Designing a minibinder against a DJ-1/PfpI family protein

The target was a DJ-1/PfpI family protein from Actinomycetes.

Target sequence: MPTSRSPTLDPSDYVAIVVPGGRAPEYIRNNKDAQRIVQYFFEKDRPVAATCHGPLLLAASGVLNGRTSSAYPELAVDVETAGGVFENGAAVVDGQLVTARAWPDNGPWMRAFLEVLDAAGARAAA

Starting binder: QSNKKFIYAARFRDGDRVFPLYLFGSREAVEALSRLFAEYQHLLDSGDYAIEADENGEPRVVRIDQ

Co-folded model of the target and the binder:
Amino acid sequence: MPTSRSPTLDPSDYVAIVVPGGRAPEYIRNNKDAQRIVQYFFEKDRPVAATCHGPLLLAASGVLNGRTSSAYPELAVDVETAGGVFENGAAVVDGQLVTARAWPDNGPWMRAFLEVLDAAGARAAA
Amino acid sequence: QSNKKFIYAARFRDGDRVFPLYLFGSREAVEALSRLFAEYQHLLDSGDYAIEADENGEPRVVRIDQ
């Protein structure tokens, strides 16, 4: 019998998610709870940002099919294998998704993300 | 008072590794994150640091530890 776990997180309480880079995404991309949170934000068409190795979690979550995404450039094959289109850019926007390569992109990455947030807020208010 | 509506760093553990996902309840919270990413970008990209809300709801850069 499955044990019911008290949810420590309800993603419906939040308007946006950011998936950071670093070494951790290669280890936790198989975590089902992390995948479920990512999938929720895509299902609800809510803003998602990811940078560097963070797109590995997006790939593992099955949300990149047909989407244009940047990432740390050596991960182009990982984006493509997940059905995405790799674009080597600092602030690659595809609808709700904004991706970047690494920390030198943080400025344009976050500026583009705020624009996506504004667009999402306008849709919700309408 | 803890205000999870602004910033929540969901931590996912795999062995000794921890990965934060940042969930935001408002545009103001994302703006605050944007400023911290600009200021602490080397630390945050290392994977050893994360952003968490303090007891007043203010975002802070902290070292990820157990």

All structures and effects on binding described here were computer predictions rather than measurements.

Step 1. The mutation Asp65→Glu lengthened an acidic side chain near the binder's C-terminus, where the aspartate had no steady contact with the target. Were the binder to take it on, the predicted result would be essentially no change in binding. Glu65 also stayed clear of the target, which probably explained the indifference, although binder Asp45 lost a hydrogen bond to the backbone of target Trp103. The starting binder remained the best design so far.

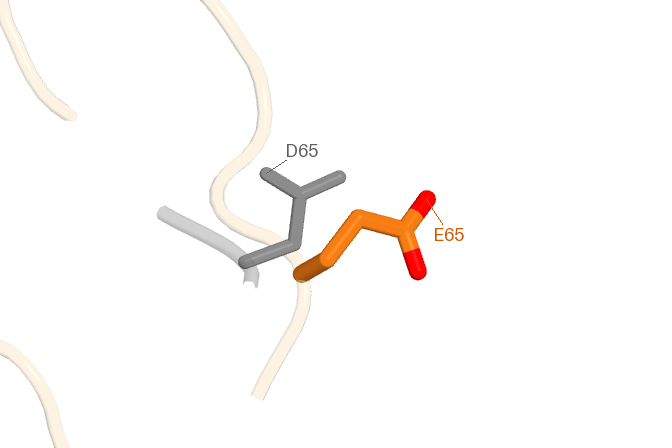
Asp65→Glu, with no target residue near enough to draw; close-ups show the old side chain in gray, the new one in orange and target residues in blue. Only one of the repeated predictions is pictured each time, with dashes for its possible hydrogen bonds; the text follows the consensus of the predictions, so the two can differ.

Step 2. Phe24→Tyr added a hydroxyl in the binder's second strand. The phenylalanine lay against target Ala16 and Val18, and its backbone hydrogen-bonded to those of Val15 and Ala16. Predicted binding for this variant was weaker than for the best design so far, and it was dropped. No reliable bound arrangement emerged, so the reason was uncertain, but a hydroxyl may have been costly to bury against this nonpolar surface.

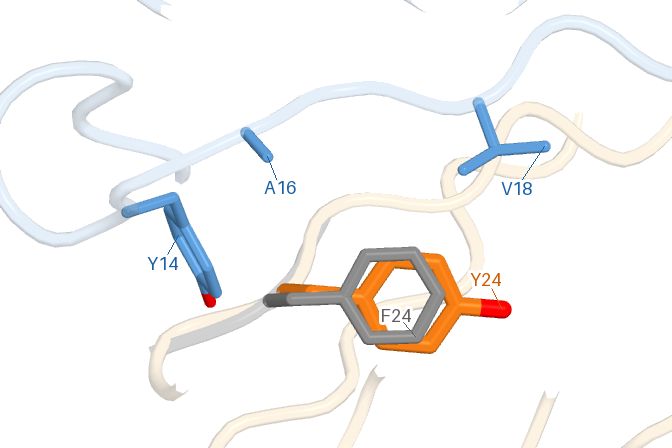
Phe24→Tyr with target Tyr14, Ala16 and Val18.

Step 3. Through Glu31→Gly, the binder's helix gave up a side chain that rested on target Leu114. Its computed affinity held steady. Gly31 made no lasting contact, and the binder sat differently on the target. The glutamate therefore seemed dispensable, though the altered pose complicated the comparison. The mutation was not kept.

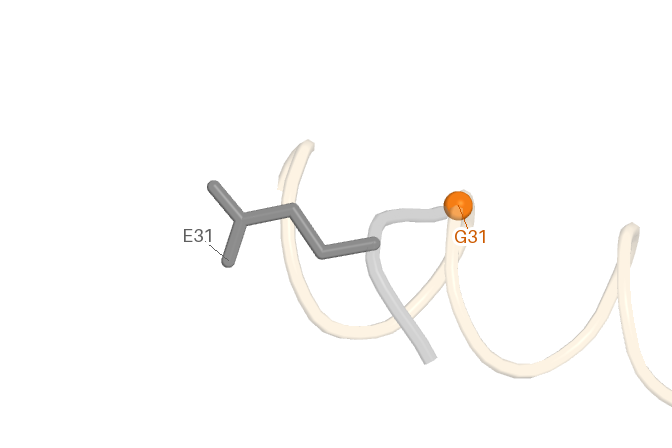
Glu31→Gly, with the old binder laid onto the new pose and no target residue near enough to draw.

Step 4. Binder Leu21, in the second strand, nestled among target Ile17, Val19, Ala34 and Leu57. When Leu21→Tyr was put into the binder, predicted affinity fell, and the mutation was discarded. The variant could not be placed on the target with confidence. Plausibly, a large ring with a polar tip was a poor fit for this aliphatic pocket.

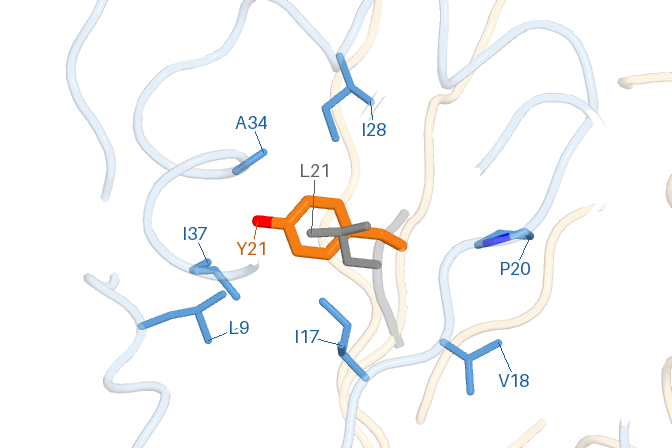
Leu21→Tyr with target residues including Ile17, Ile28, Ala34 and Ile37.

Step 5. Binder Asp45, in a loop, touched target Trp103 and hydrogen-bonded to its backbone. Introducing Asp45→Glu gave no real shift in modelled binding. Glu45 still touched Trp103 and still formed a hydrogen bond with it, so either acid apparently served. Nearby, binder Phe37 gained contact with Trp103 while His42 lost it. The aspartate was retained.

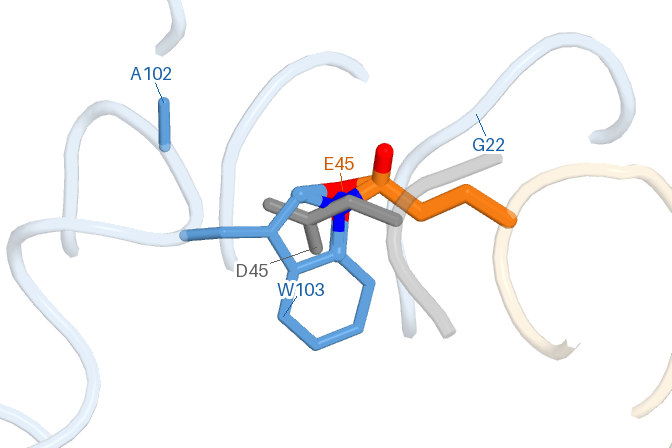
Asp45→Glu with target Gly22, Ala102 and Trp103.

Step 6. Phe19→Ala removed a second-strand ring that lay across target Val19, Pro20, Ala24, Pro25 and Ile28. Predicted binding was flat against the best design so far. Ala19 reached target Ala24, Tyr27 and Ile28, and binder Leu21 picked up Ile28 too. This repacking may have compensated for the ring, a reminder that a well-connected side chain need not be essential. The mutation was not carried forward.

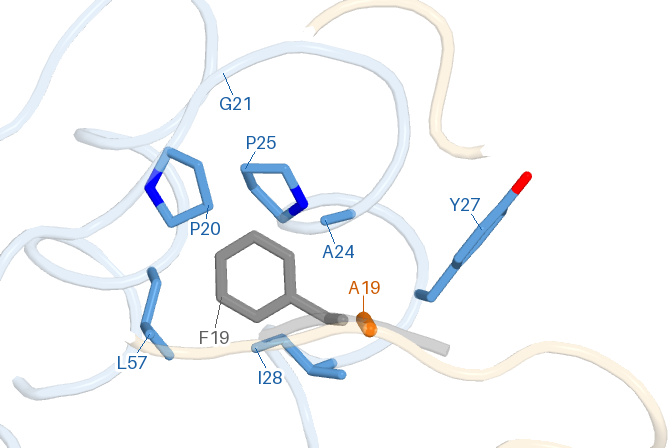
Phe19→Ala with target residues including Pro20, Ala24, Tyr27 and Ile28.

Step 7. Gln41→Pro altered the loop after the binder's helix, where the glutamine leaned on target Trp103. With this mutation, the predicted result was a large improvement in binding, and the variant became the best design so far. Pro41 kept the Trp103 contact and added a backbone hydrogen bond to target Asn106. Binder Leu44 now met target Pro20 and Trp109 and formed a backbone hydrogen bond with Gly21. Proline restricts backbone rotation, so it probably set the loop in a shape that brought Leu44 onto the target, outweighing small losses of packing at binder Phe12 and Leu21.

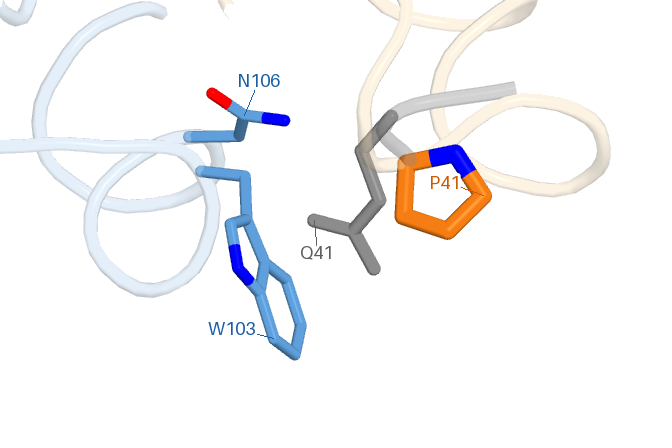
Gln41→Pro with target Trp103 and Asn106.

Step 8. Phe37→Arg placed a charge in the binder's helix, where the ring touched target Asn106, Trp109 and Met110. Binding for this variant was computed to be far weaker than for the best design so far, so Phe37 stayed. Arg37 contacted Asn106 and hydrogen-bonded to its backbone but missed Trp109 and Met110. Binder Pro41 also lost target Trp103, and Asp45 lost Ala102. The new hydrogen bond seemed a poor exchange for hydrophobic packing.

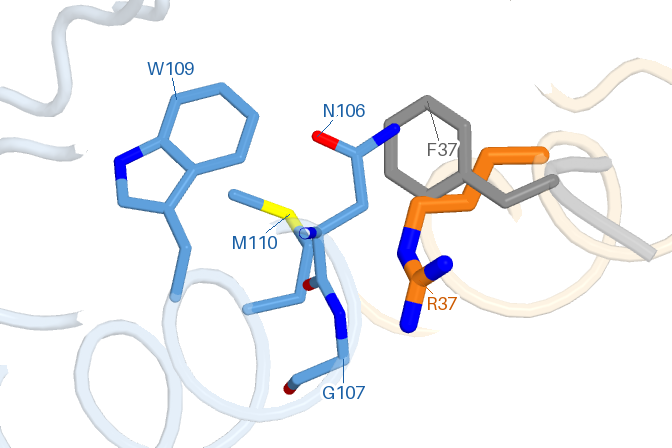
Phe37→Arg with target Asn106, Gly107, Trp109 and Met110.

Step 9. Through Lys4→Glu, the charge was reversed at a binder loop residue that lay against target Asp13. Predicted affinity fell sharply, and the mutation was rejected. Glu4 hydrogen-bonded to target Ser6 instead, and the pose shifted, separating binder Arg17 from target Tyr27, Leu21 from Ile17, and Asp45 from Cys52. Repulsion between the new acid and Asp13 was a plausible cause.

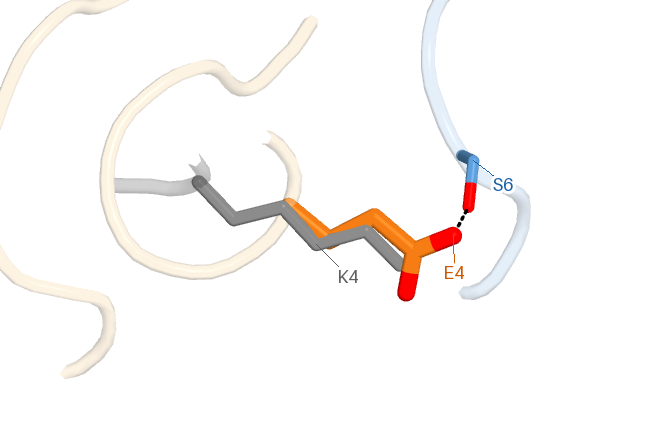
Lys4→Glu with target Ser6, the old binder laid onto the new pose.

Step 10. Binder Ala50 sat in the third strand, with no steady contact with the target. When Ala50→Val was put in, predicted affinity rose, making this variant, which also carried Pro41, the best design so far. The contacts did not explain the gain: Val50 stayed off the target, while binder Leu21 lost target Ile17 and Leu33 lost Val18. Valine favors strands and may have steadied the binder's own fold.

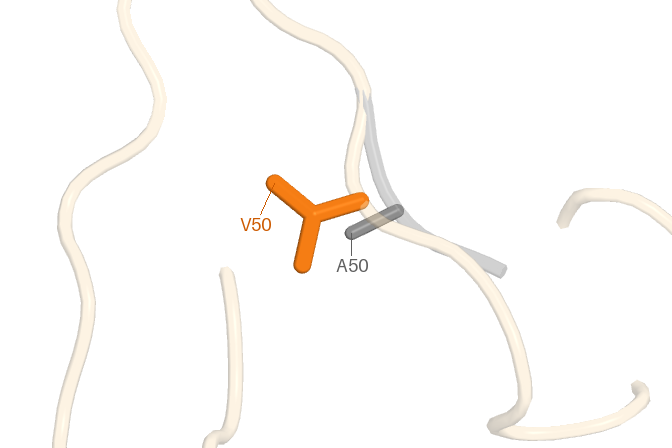
Ala50→Val, with no target residue near enough to draw.

Step 11. The binder's Pro20, in the second strand, only grazed the target's Pro20. Introducing Pro20→Val into the binder gave no appreciable shift in predicted binding. The valine made the same glancing contact, and binder Phe12 regained target Ile37. This position probably contributed little through either side chain, and the proline was left in place.

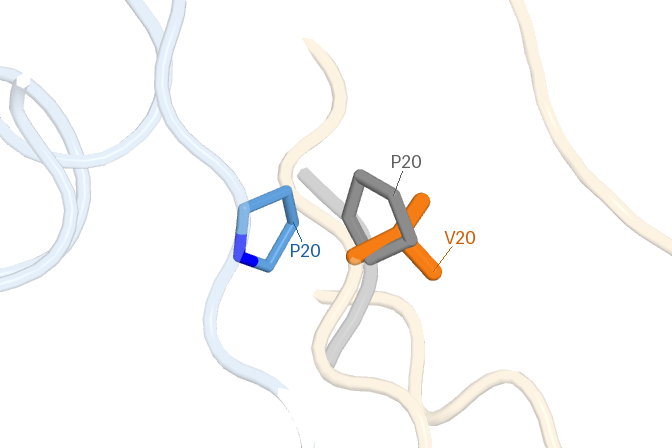
Binder Pro20→Val beside the target's Pro20.

Step 12. Phe19→Ala was tried again, now alongside Pro41 and Val50, where the ring touched target Ala24, Tyr27 and Ile28. Computed binding was flat against the best design so far. Alanine reached the same residues, while binder Phe12 gained target Ile37 and Leu21 gained Ile17. In both backgrounds, a methyl group appeared sufficient here. The mutation was again set aside.

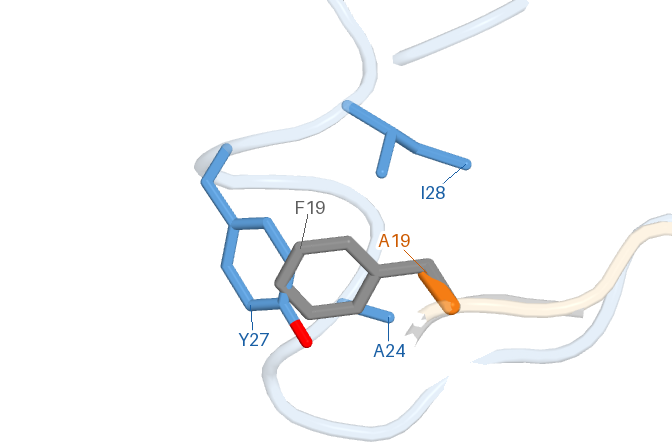
Phe19→Ala with target Ala24, Tyr27 and Ile28.

Step 13. Phe24→Leu exchanged an aromatic side chain for an aliphatic one at the binder position that covered target Ala16 and Val18 and paired with the backbone of Val15 and Ala16. The predicted result was weaker binding, so it was not adopted. In a different pose, Leu24 touched target Ile17, Ala34 and Leu57 and paired with the backbone of Val18, suggesting that the strand had slipped. Together with the tyrosine variant, this implied a preference for a flat, wholly nonpolar ring.

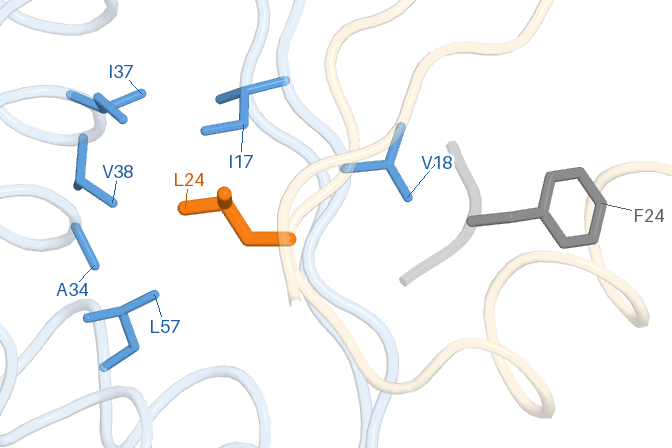
Phe24→Leu with target residues including Ile17, Val18, Ala34 and Leu57, the old binder laid onto the new pose.

Step 14. Gly25→Ala added a methyl group in the loop after the binder's second strand, where glycine just brushed target Tyr14 and Val15. Predicted binding was stronger than for the best design so far, and Ala25 was carried forward with Pro41 and Val50. The alanine settled against Tyr14, although binder Pro41 lost contact with target Trp103. The methyl group probably filled a small gap and may also have stiffened the loop.

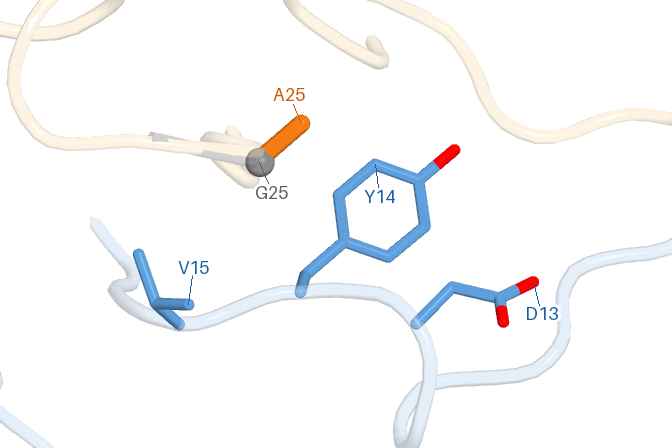
Gly25→Ala with target Asp13, Tyr14 and Val15.

Step 15. Through Tyr22→Trp, the binder received a larger ring at a second-strand position that touched target Pro20 and paired with the backbone of Val18. Its modelled affinity fell steeply, and Tyr22 was retained. Trp22 preserved both interactions and added packing against Val18, while binder Phe37 gained target Trp109. These contacts did not account for the loss, though the bulkier ring may have strained the fit.

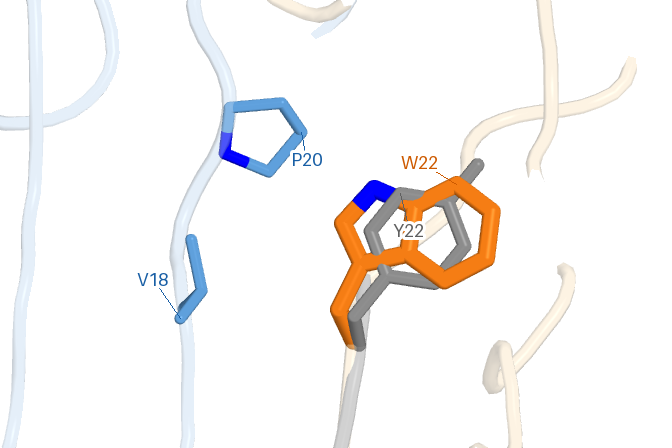
Tyr22→Trp with target Val18 and Pro20.

Step 16. Binder Ala10, in the first strand, made only faint contact with target Ile37. When Ala10→Val was put in, predicted affinity held. Val10 rested against target Leu9 and Ile37, so there was apparently room for it, but the extra hydrophobic contact brought no clear benefit. The mutation was not kept.

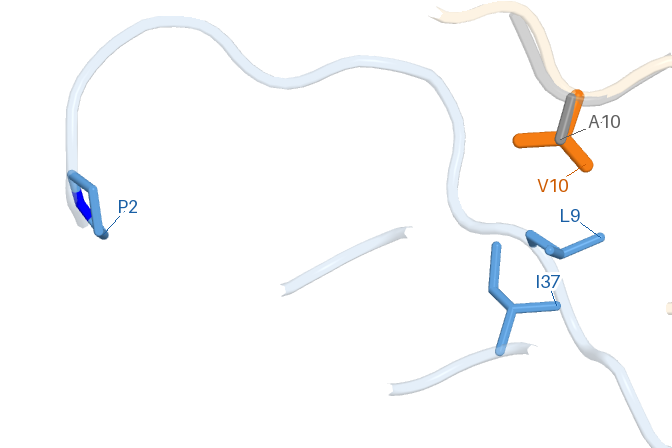
Ala10→Val with target Pro2, Leu9 and Ile37.

Step 17. Binder Asn3, near the N-terminus, skimmed target Thr8 and Tyr14. Introducing Asn3→Tyr gave a decline in predicted binding, and it was discarded. Tyr3 found no steady partner, and the neighboring Lys4 lost its contact with target Asp13. As in step 9, disturbing that pairing may have been the cost.

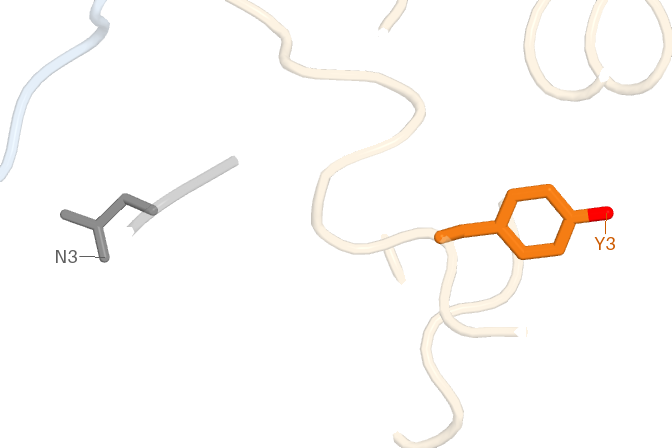
Asn3→Tyr, with the old binder laid onto the new pose and no target residue near enough to draw.

Step 18. Leu21→Val shortened the binder side chain that now sat among target Ile17, Val19, Ile37 and Leu57. Computed binding was flat against the best design so far, which stayed unchanged. Val21 retained only Ile17, and binder Phe12 lost target Asn31. Read with step 4, this suggested that the pocket tolerated a smaller aliphatic residue more readily than a large, polar-tipped ring.

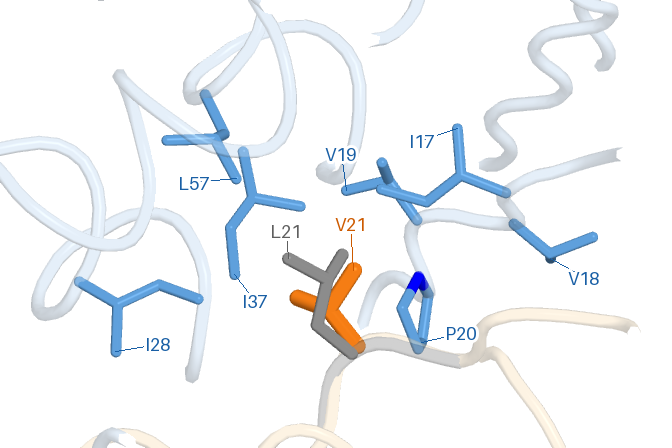
Leu21→Val with target residues including Ile17, Val19, Ile37 and Leu57.

Step 19. Phe12→Asp put an acid in the binder's first strand, replacing a ring that lay among target Ile28, Asn31, Asp33, Ala34 and Ile37. The predicted result was a large loss of binding, and the mutation was rejected. Asp12 left that patch and merely grazed target Thr3. Binder Lys4 also lost target Asp13, Tyr8 lost Tyr14, and Asp14 lost Tyr27. The ring had probably anchored this side of the interface, a role ill suited to a small acid near target Asp33.

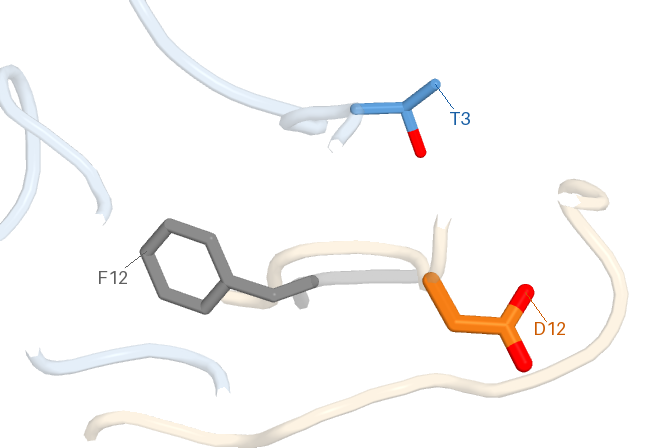
Phe12→Asp with target Thr3, the old binder laid onto the new pose.

The best design overall came from step 14 and combined Gln41→Pro, Ala50→Val and Gly25→Ala. It was predicted to bind far better than the starting binder, with a confidently modelled interface.

Final binder: QSNKKFIYAARFRDGDRVFPLYLFASREAVEALSRLFAEYPHLLDSGDYVIEADENGEPRVVRIDQ

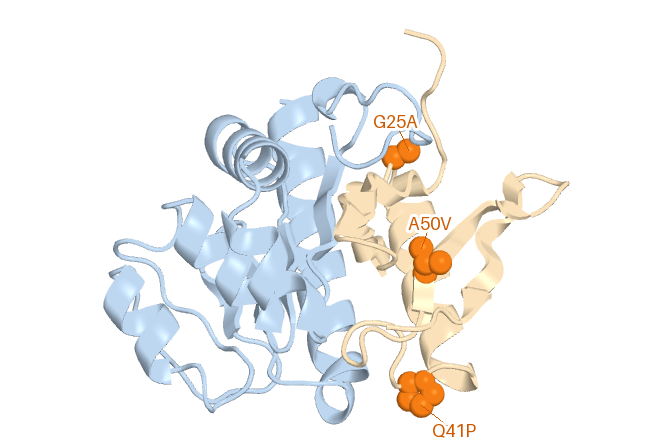
The final complex, with the target in pale blue, the binder in pale orange and the side chains that differ from the start as orange spheres.

The predictions favored a binder whose second strand paired with the target's backbone at Val15, Ala16 and Val18, with hydrophobic side chains on either side. On the binder, they preferred phenylalanine over tyrosine or leucine at position 24, tyrosine over tryptophan at 22, and leucine or valine over tyrosine at 21. They also favored Phe12 against the patch around target Ile28 and Ile37, and Phe37 against Met110. Binder Leu23, Val30 and the salt bridge from Arg27 to target Asp118 contributed contacts but were never tested.

Around this core, the predictions rewarded proline at binder position 41, which accompanied the docking of Leu44, alanine at 25 against target Tyr14, and valine at 50 away from the interface. Binder positions 10, 19, 20, 31, 45 and 65 tolerated the substitutions tried. The changes to avoid, by these predictions, were charged replacements for Phe12 or Phe37, larger rings at 21, 22 or 24, and mutations that parted binder Lys4 from target Asp13.